# Substitutions in a nanobody against a Pseudomonas Rid family hydrolase

The target is a Rid family hydrolase from Pseudomonas.

Target sequence: MSIGKCLSHIVVNKGTAYLTGQAPVDRDQGICGRARQVLALIGELLRSADTCEANINFAQLWLKHVVRDFLAMNSVWEEWISHESLPARATVEANLAADSILVDIALQAAID

Starting nanobody, numbered sequentially along the chain: EVQLVESGGGLVQAGGSLRLSCVASGIDISKYAMAWYRQPPGNERDWVATILKSRTNYADSVKGRFTVSRDNAKNTLYLQMNSLEPEDTATYYCWDYYHDIWGQGTLVTVSS

Structure prediction before any mutation:
């Protein structure tokens, strides 16, 4: 699935799904509501590639306000992720693609 | 229903101390990220501090002077404010990250 002329939602190569960065649709919520939306979108994309949260290898998290939002965002992540197989993860602060974005998550997962 | 009620605001001279309370009902604050924000007269709400379980983060402007804590038995969040400055004058709000619920606010005025 492609987005315009320059990227795809998912790229599958040699048994690995690479997901484009996901940002929330409803941007009027606080960081926890935004994180839930992003993770729900990611879950849907993983299923469409015949994989799941337990197969995530690496996740890149970007936060607009890391000092403010990390603890709350991380609590949503911990609730969502498979504790049977925890992924590698990096969380960093960044100015994101639009001023209204507080969290963006990209990741890759193995396909069984 | 989640409700948050702040108290403890008032007039204090610069260099003084004040402790704010936020009594919560309908939520167990020991499980969820909570925050203090403040709104100076004529300005936007600014983040002050976040607490989740035993972990805390602070805005740079208050670090070392303010301490967020909680009493789980009373379901109450506290903000201890020391070495107050006129720039700390604001209405202080507690906030529930999980439900996106604000309290009514309590006014703190710091005179020089």
């Amino acid at each position: 699935m492609s987005i315009g002329k320059c990227l795809s939602h998912i790229v599958v190569n040699k048994g690995t799904a690479y997901l484009t960065g996901q940002a929330p649709v409803d941007r009027d919520q606080g960081i926890c509501g935004r994180a839930r939306q992003v993770l729900a979108l990611i879950g849907e994309l993983l299923r469409s590639a015949d994989t799941c949260e337990a197969n995530i290898n690496f996740a890149q998290l970007w936060l607009k306000h890391v000092v403010r939002d990390f603890l709350a965002m991380n609590s949503v992540w911990e609730e969502w992720i498979s504790h049977e197989s925890l992924p590698a993860r990096a969380t960093v602060e960044a100015n994101l693609a639009a001023d209204s974005i507080l969290v963006d998550i990209a990741l890759q997962a193995a396909i069984d | 229903e989640v409700q948050l009620v702040e108290s403890g605001g008032g007039l204090v001279q610069a260099g003084g101390s004040l402790r704010l309370s936020c009594v919560a009902s309908g939520i167990d604050i020991s499980k969820y990220a909570m925050a203090w924000y403040r709104q100076p007269p004529g300005n936007e709400r600014d983040w002050v501090a976040t607490i989740l379980k035993s972990r805390t983060n602070y805005a740079d402007s208050v670090k070392g002077r303010f301490t967020v804590s909680r009493d789980n038995a009373k379901n109450t969040l506290y903000l201890q404010m020391n070495s107050l400055e006129p720039e700390d004058t604001a209405t202080y709000y507690c906030w529930d990250y999980y439900h996106d619920i604000w309290g009514q606010g309590t006014l703190v005025t710091v005179s020089s």

All structures and binding outcomes described here are computational predictions, not measurements.

## 1. Y97->F/D100->N

Both substitutions lie in the binder's CDR3. Y97 rests against target I31 and A72 and hydrogen-bonds to the backbone of R68, while binder D100 hydrogen-bonds to the backbone of target G30. In this variant, predicted binding is far weaker than in the starting design.

No reliable pose emerges. Losing the hydroxyl, the negative charge or both may be responsible, and the starting sequence remains the working design.

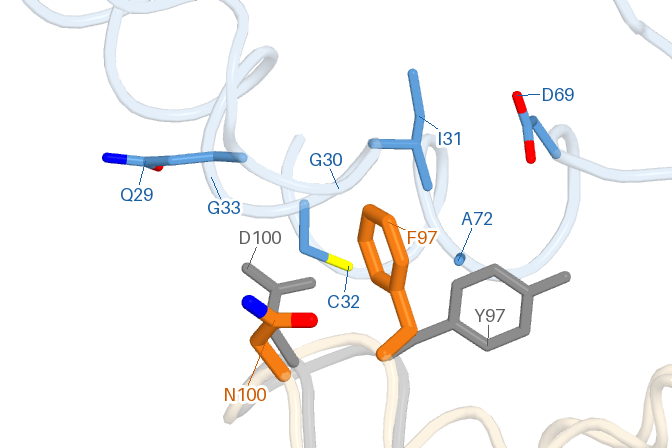
Y97->F/D100->N laid onto the earlier pose, with old side chains gray, new ones orange, and target residues, including G30, I31 and A72, blue. The close-ups each come from a single predicted structure, whose polar contacts are dashed; some don't hold up in repeat predictions, and the text doesn't count them.

## 2. Y98->V

In CDR3, Y98 lies against target R36 and hydrogen-bonds to it through its own backbone. Assessed against the target, the variant shows a predicted loss in affinity.

Its placement is uncertain. Valine has the same backbone groups, so the likely cost is the missing aromatic surface.

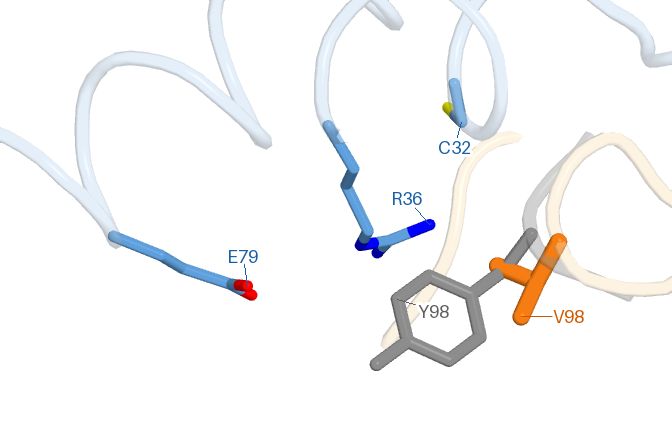
Y98->V beside target C32, R36 and E79.

## 3. Y98->W

The same tyrosine, whose partner is target R36, now becomes tryptophan. The computed verdict is greatly improved binding.

W98 retains both interactions with R36 and also reaches target S75, V76 and E79. Its larger indole ring probably covers helical surface that tyrosine leaves exposed. This variant becomes the working design.

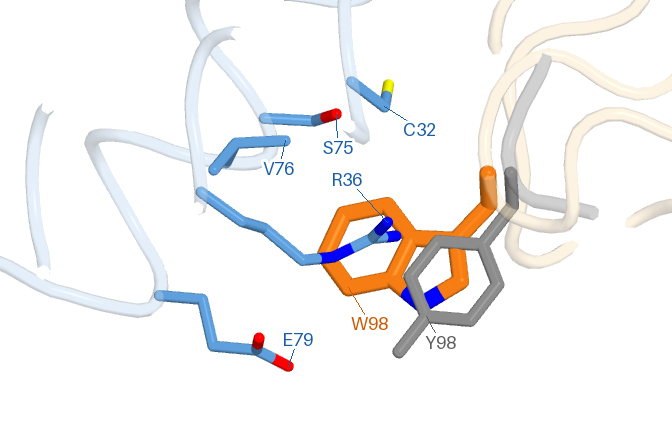
Y98->W among target C32, R36, S75, V76 and E79.

## 4. W98->F/D100->N

This step alters W98, which touches target R36, S75, V76 and E79, and D100, which bonds to the backbone of target G30. As modelled, the pair appears to impair binding severely.

There is no dependable pose to inspect. A smaller ring plausibly covers too little surface, but the lost charge may also contribute.

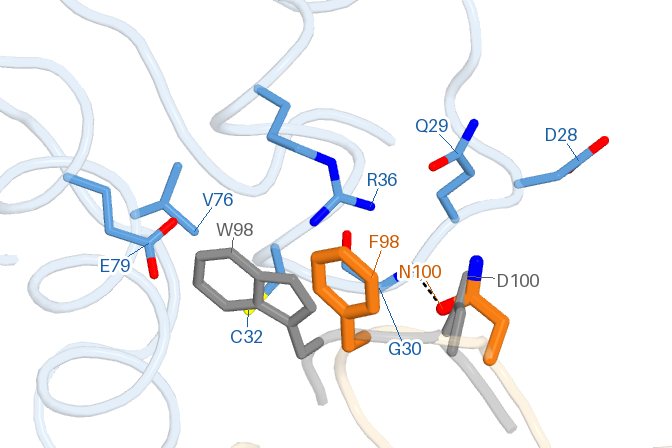
W98->F/D100->N near target G30, R36, V76 and E79.

## 5. L52->G/W98->Y

CDR2 residue L52 contacts target L71, while binder W98 spans the patch between target R36 and E79. With both replaced, binding is expected to be much weaker than in the working design.

The variant cannot be placed with confidence. Restoring tyrosine undoes step 3, and glycine leaves no side chain to meet target L71, although its separate cost is unknown.

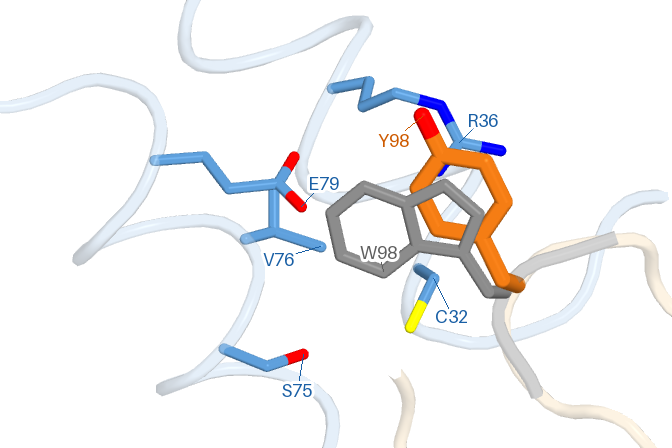
The W98->Y substitution beside target R36, S75, V76 and E79.

## 6. L52->W/R55->M

Both L52 and R55 in CDR2 lean on target L71. The variant registers a gain in predicted affinity.

W52 and M55 both keep that contact, and W52 extends to target N74, S75 and E78. Binder K53 gains a salt bridge with target E78, and binder Y97 meets target C32. In exchange, binder T50 loses its hydrogen bond to the target R68 backbone, and binder N57 and W98 lose packing against target V67 and S75, respectively.

Broader coverage of the helix and the new charge pair probably outweigh these losses, though this step cannot divide the credit. Both substitutions are carried forward.

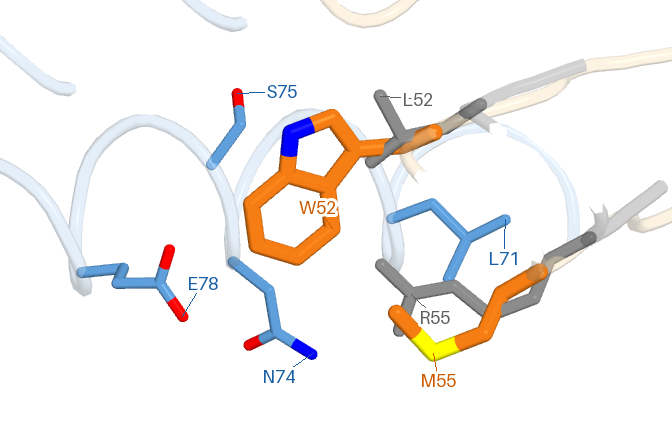
L52->W/R55->M against target L71, N74, S75 and E78.

## 7. Y97->T

Y97 in CDR3 now touches target I31, C32 and A72 and bonds to the R68 backbone. The verdict on threonine is improved binding in the prediction.

T97 keeps only the A72 contact. Binder N57 and W98 regain target V67 and S75, while W98 stops packing against target R36 and binder D100 loses its bond to target G30. These contacts do not clearly explain the gain, although a smaller residue may let its neighbours settle better. T97 joins the working design.

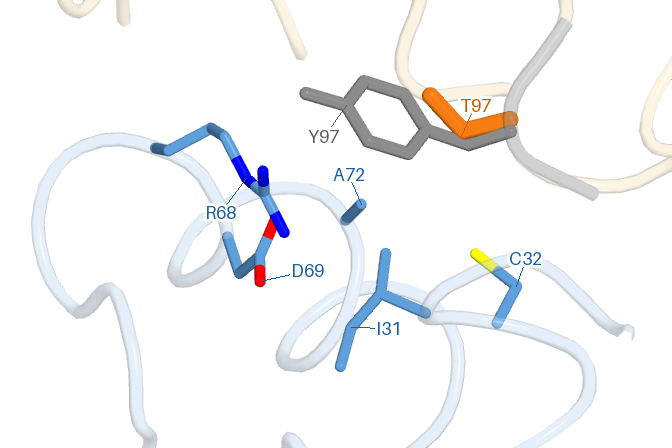
Y97->T near target I31, C32, R68 and A72.

## 8. W98->L

Binder W98 covers target S75, V76 and E79, and its backbone bonds to R36. When leucine is modelled here, it appears to impair binding greatly.

L98 packs only against R36, without the hydrogen bond, and binder N57 shifts its packing from target V67 to L71. Hydrophobicity alone seems insufficient, since this site apparently rewards the breadth of the indole.

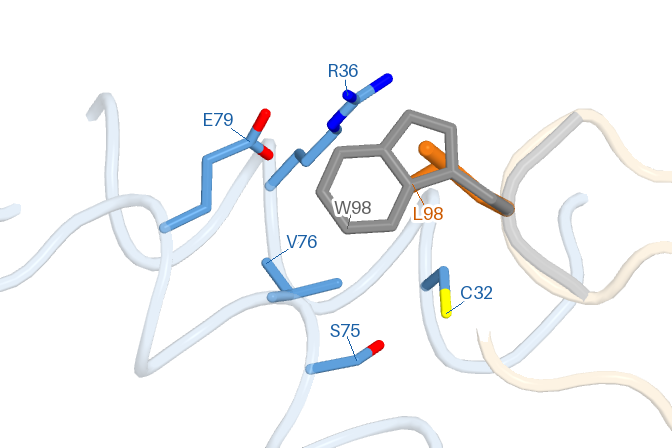
W98->L with target R36, S75, V76 and E79.

## 9. T50->I/N57->S

In CDR2, T50 touches target L71, and N57 lies against target V67 and bonds to its backbone. In this variant, predicted binding is about as strong as in the working design.

I50 adds contact with target A72, S57 only grazes target V67 and L71, and binder W98 regains packing against target R36. The changes may offset each other, or each may matter little. Neither substitution is kept.

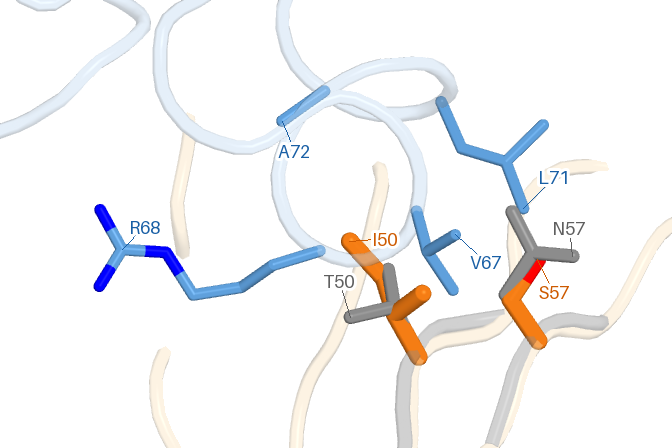
T50->I/N57->S beside target V67, R68, L71 and A72.

## 10. A33->R

A33 in CDR1 sits against target A72. The arginine variant shows a large loss in computed affinity.

No trustworthy pose is found. Where two alanines meet there is probably too little room for a long, charged side chain.

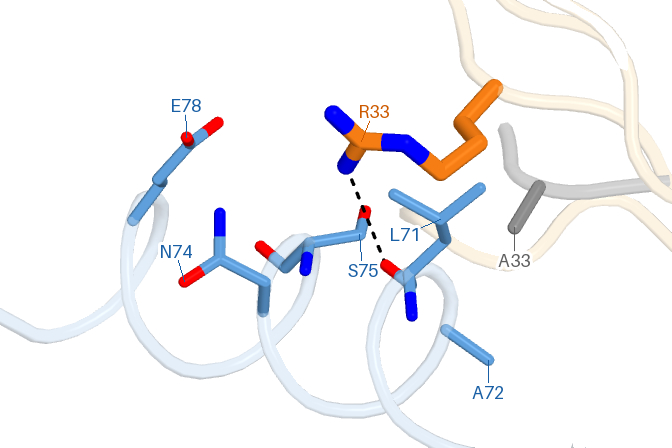
A33->R facing target L71, A72, N74, S75 and E78.

## 11. Y58->D

Y58 in CDR2 makes only glancing contact with target V67. The predicted verdict is essentially unchanged binding.

D58 is equally peripheral, and binder N57 picks up contact with target L71. Tolerance of such different chemistry suggests that position 58 contributes little, and tyrosine stays.

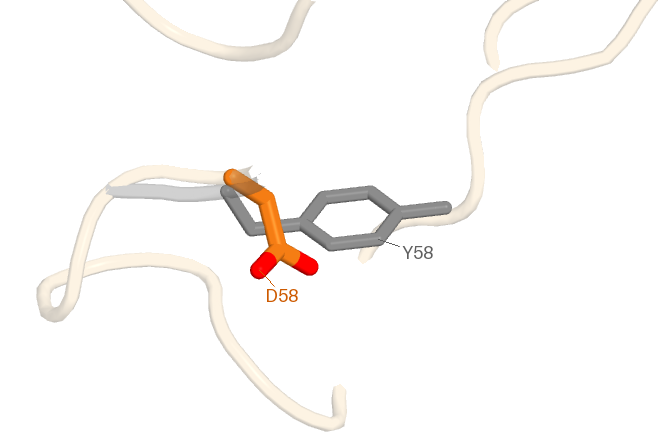
Y58->D, with no target residue close enough to be drawn.

## 12. T50->Q/W52->N

In CDR2, T50 meets target L71, and W52 stretches across target L71, N74, S75 and E78. The modelled pair appears to weaken binding sharply.

Q50 hydrogen-bonds to the backbones of target R68 and L71, binder D100 recovers its bond to target G30, and binder W98 again packs against target R36. However, N52 reaches only target L71, and the salt bridge from binder K53 disappears. The added hydrogen bonds seemingly cannot replace broad packing and a charge pair, although neither substitution is tested alone.

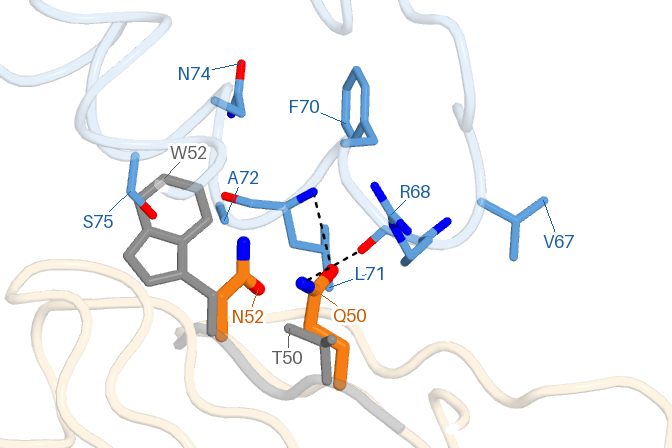
T50->Q/W52->N near target R68, L71, N74 and S75.

## 13. D100->T

In the working design, CDR3 residue D100 only brushes Q29 and G30 in a target loop. In the threonine variant, predicted binding is far weaker.

T100 makes similarly faint contact. Binder W52 loses target L71, and binder W98 trades packing on target S75 for R36. The local contacts do not account for so large an effect, which may instead reflect a role for aspartate in electrostatics or CDR3 shape.

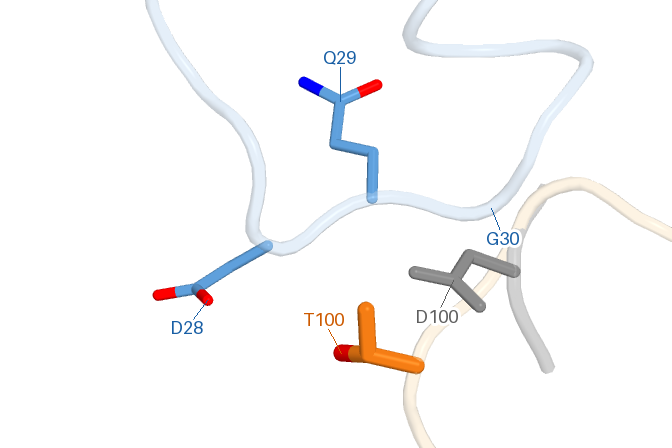
D100->T near target D28, Q29 and G30, with the old binder laid onto the new pose.

## 14. N57->Q

N57 in CDR2 contacts target V67 and hydrogen-bonds to its backbone. Evaluated against the target, the variant shows no appreciable change in predicted affinity.

Q57 loses the hydrogen bond but touches both target V67 and L71. Together with step 9, this suggests that the bond is dispensable. The working design retains asparagine.

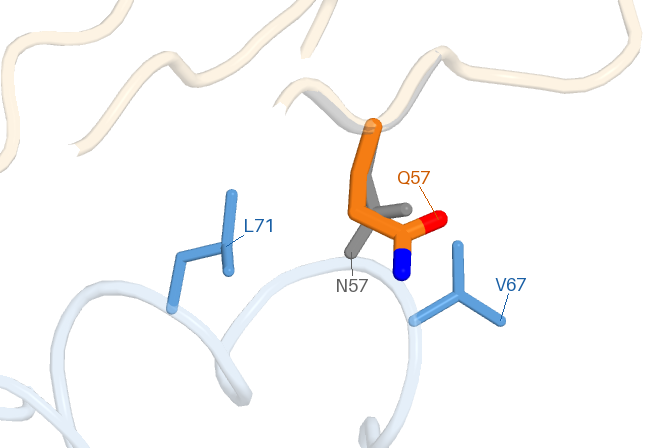
N57->Q beside target V67 and L71.

## 15. D100->Y

Binder D100, at the fringe of target Q29 and G30, now becomes tyrosine. The computed verdict is greatly reduced binding.

Y100 nevertheless packs against target Q29, G30 and G33, with hydrogen bonds to Q29 and the G33 backbone, while binder W95 loses contact with target G30. Threonine and tyrosine both remove a carboxylate, so its loss is a plausible shared cause, though the contacts do not establish this.

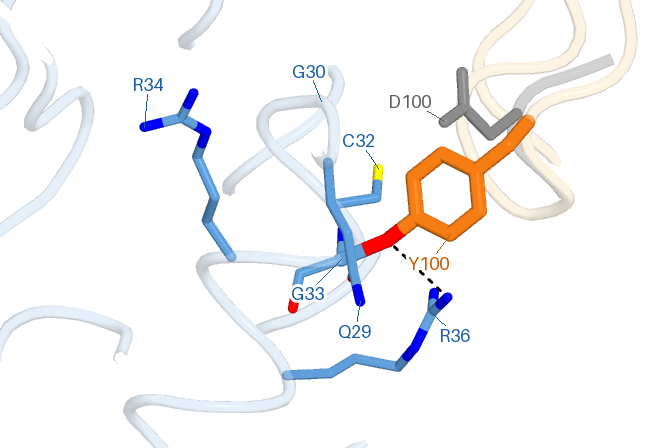
D100->Y among target Q29, G30, G33 and R36.

## 16. T56->F

T56 in CDR2 scarcely reaches target L71. Phenylalanine, modelled in its place, appears to leave binding largely unaffected.

The ring makes no closer contact, probably because this position offers little access to the target. It is not adopted.

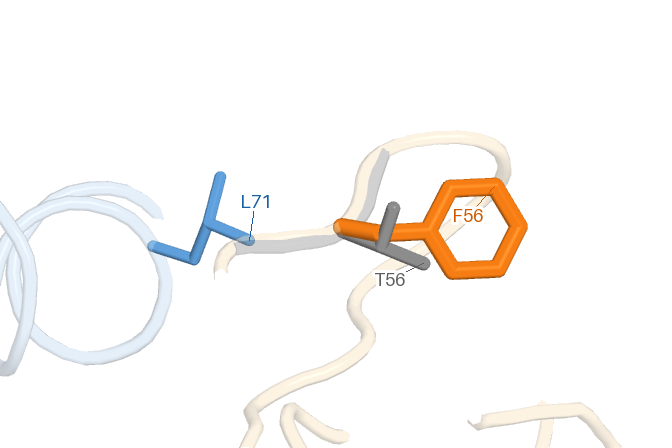
T56->F near target L71.

## 17. W52->M

Binder W52 lies along target L71, N74, S75 and E78. In the methionine variant, binding is predicted to be weaker than in the working design.

M52 holds L71 and S75 but loses N74 and E78, and binder K53 loses its salt bridge. This single substitution supports a contribution from tryptophan itself, which may both cover the helix and help position K53.

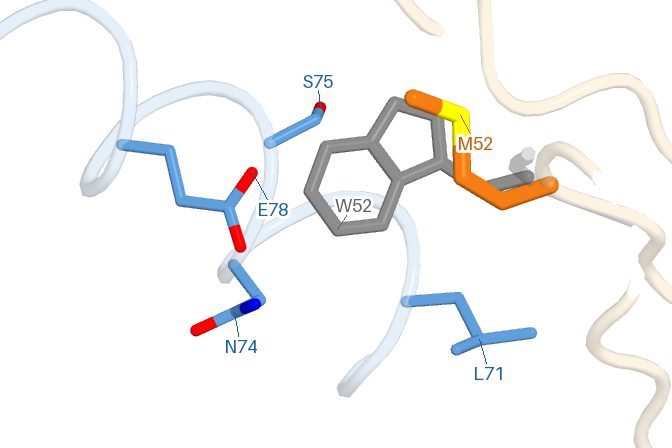
W52->M against target L71, N74, S75 and E78.

## 18. T56->Q

Binder T56, marginally in touch with target L71, becomes glutamine. The variant shows about the same computed affinity.

Q56 remains marginal, although binder N57 gains contact with target L71. With aromatic and polar replacements faring alike, this side chain seems unimportant, and threonine is retained.

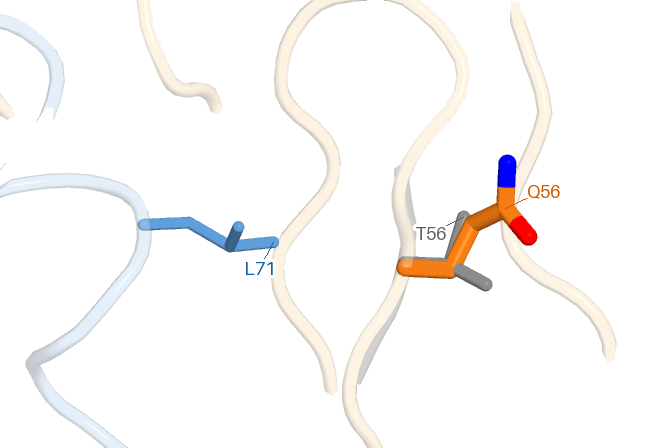
T56->Q near target L71.

## What the predictions favor

The best design is the one reached in step 7. It carries L52->W/R55->M/Y97->T/Y98->W and is predicted to bind far better than the starting nanobody, with a confidently modelled interface.

Final sequence: EVQLVESGGGLVQAGGSLRLSCVASGIDISKYAMAWYRQPPGNERDWVATIWKSMTNYADSVKGRFTVSRDNAKNTLYLQMNSLEPEDTATYYCWDTWHDIWGQGTLVTVSS

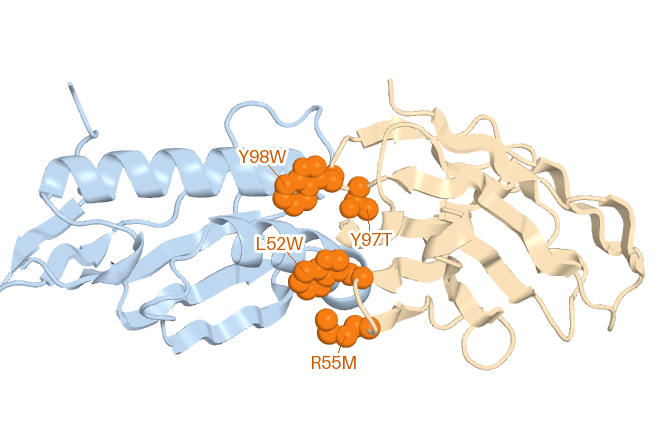
The final complex, with the target pale blue, the binder pale orange and side chains that differ from the start as orange spheres.

On this mostly helical site, the predictions favor broad aromatic side chains at two binder positions. W98 covers target S75, V76 and E79 while its backbone bonds to R36. W52 covers target L71, N74, S75 and E78, beside a salt bridge from binder K53 to target E78. Every variant that replaces either tryptophan with something smaller fares worse.

Small residues are favored opposite target A72, with alanine preferred to arginine at binder position 33 and threonine to tyrosine at 97. Binder T50 and M55 pack around target L71, framework W47 meets target V67 and R68, and binder W95 meets target G30, but their individual contributions are untested. Binder positions 56, 57 and 58 tolerate the substitutions tried without benefiting from them.

The predictions argue against shrinking either tryptophan, crowding position 33 or replacing binder D100, whose aspartate is preferred despite its slight contact. Extra hydrogen bonds do not rescue the variants that give up W52 or D100.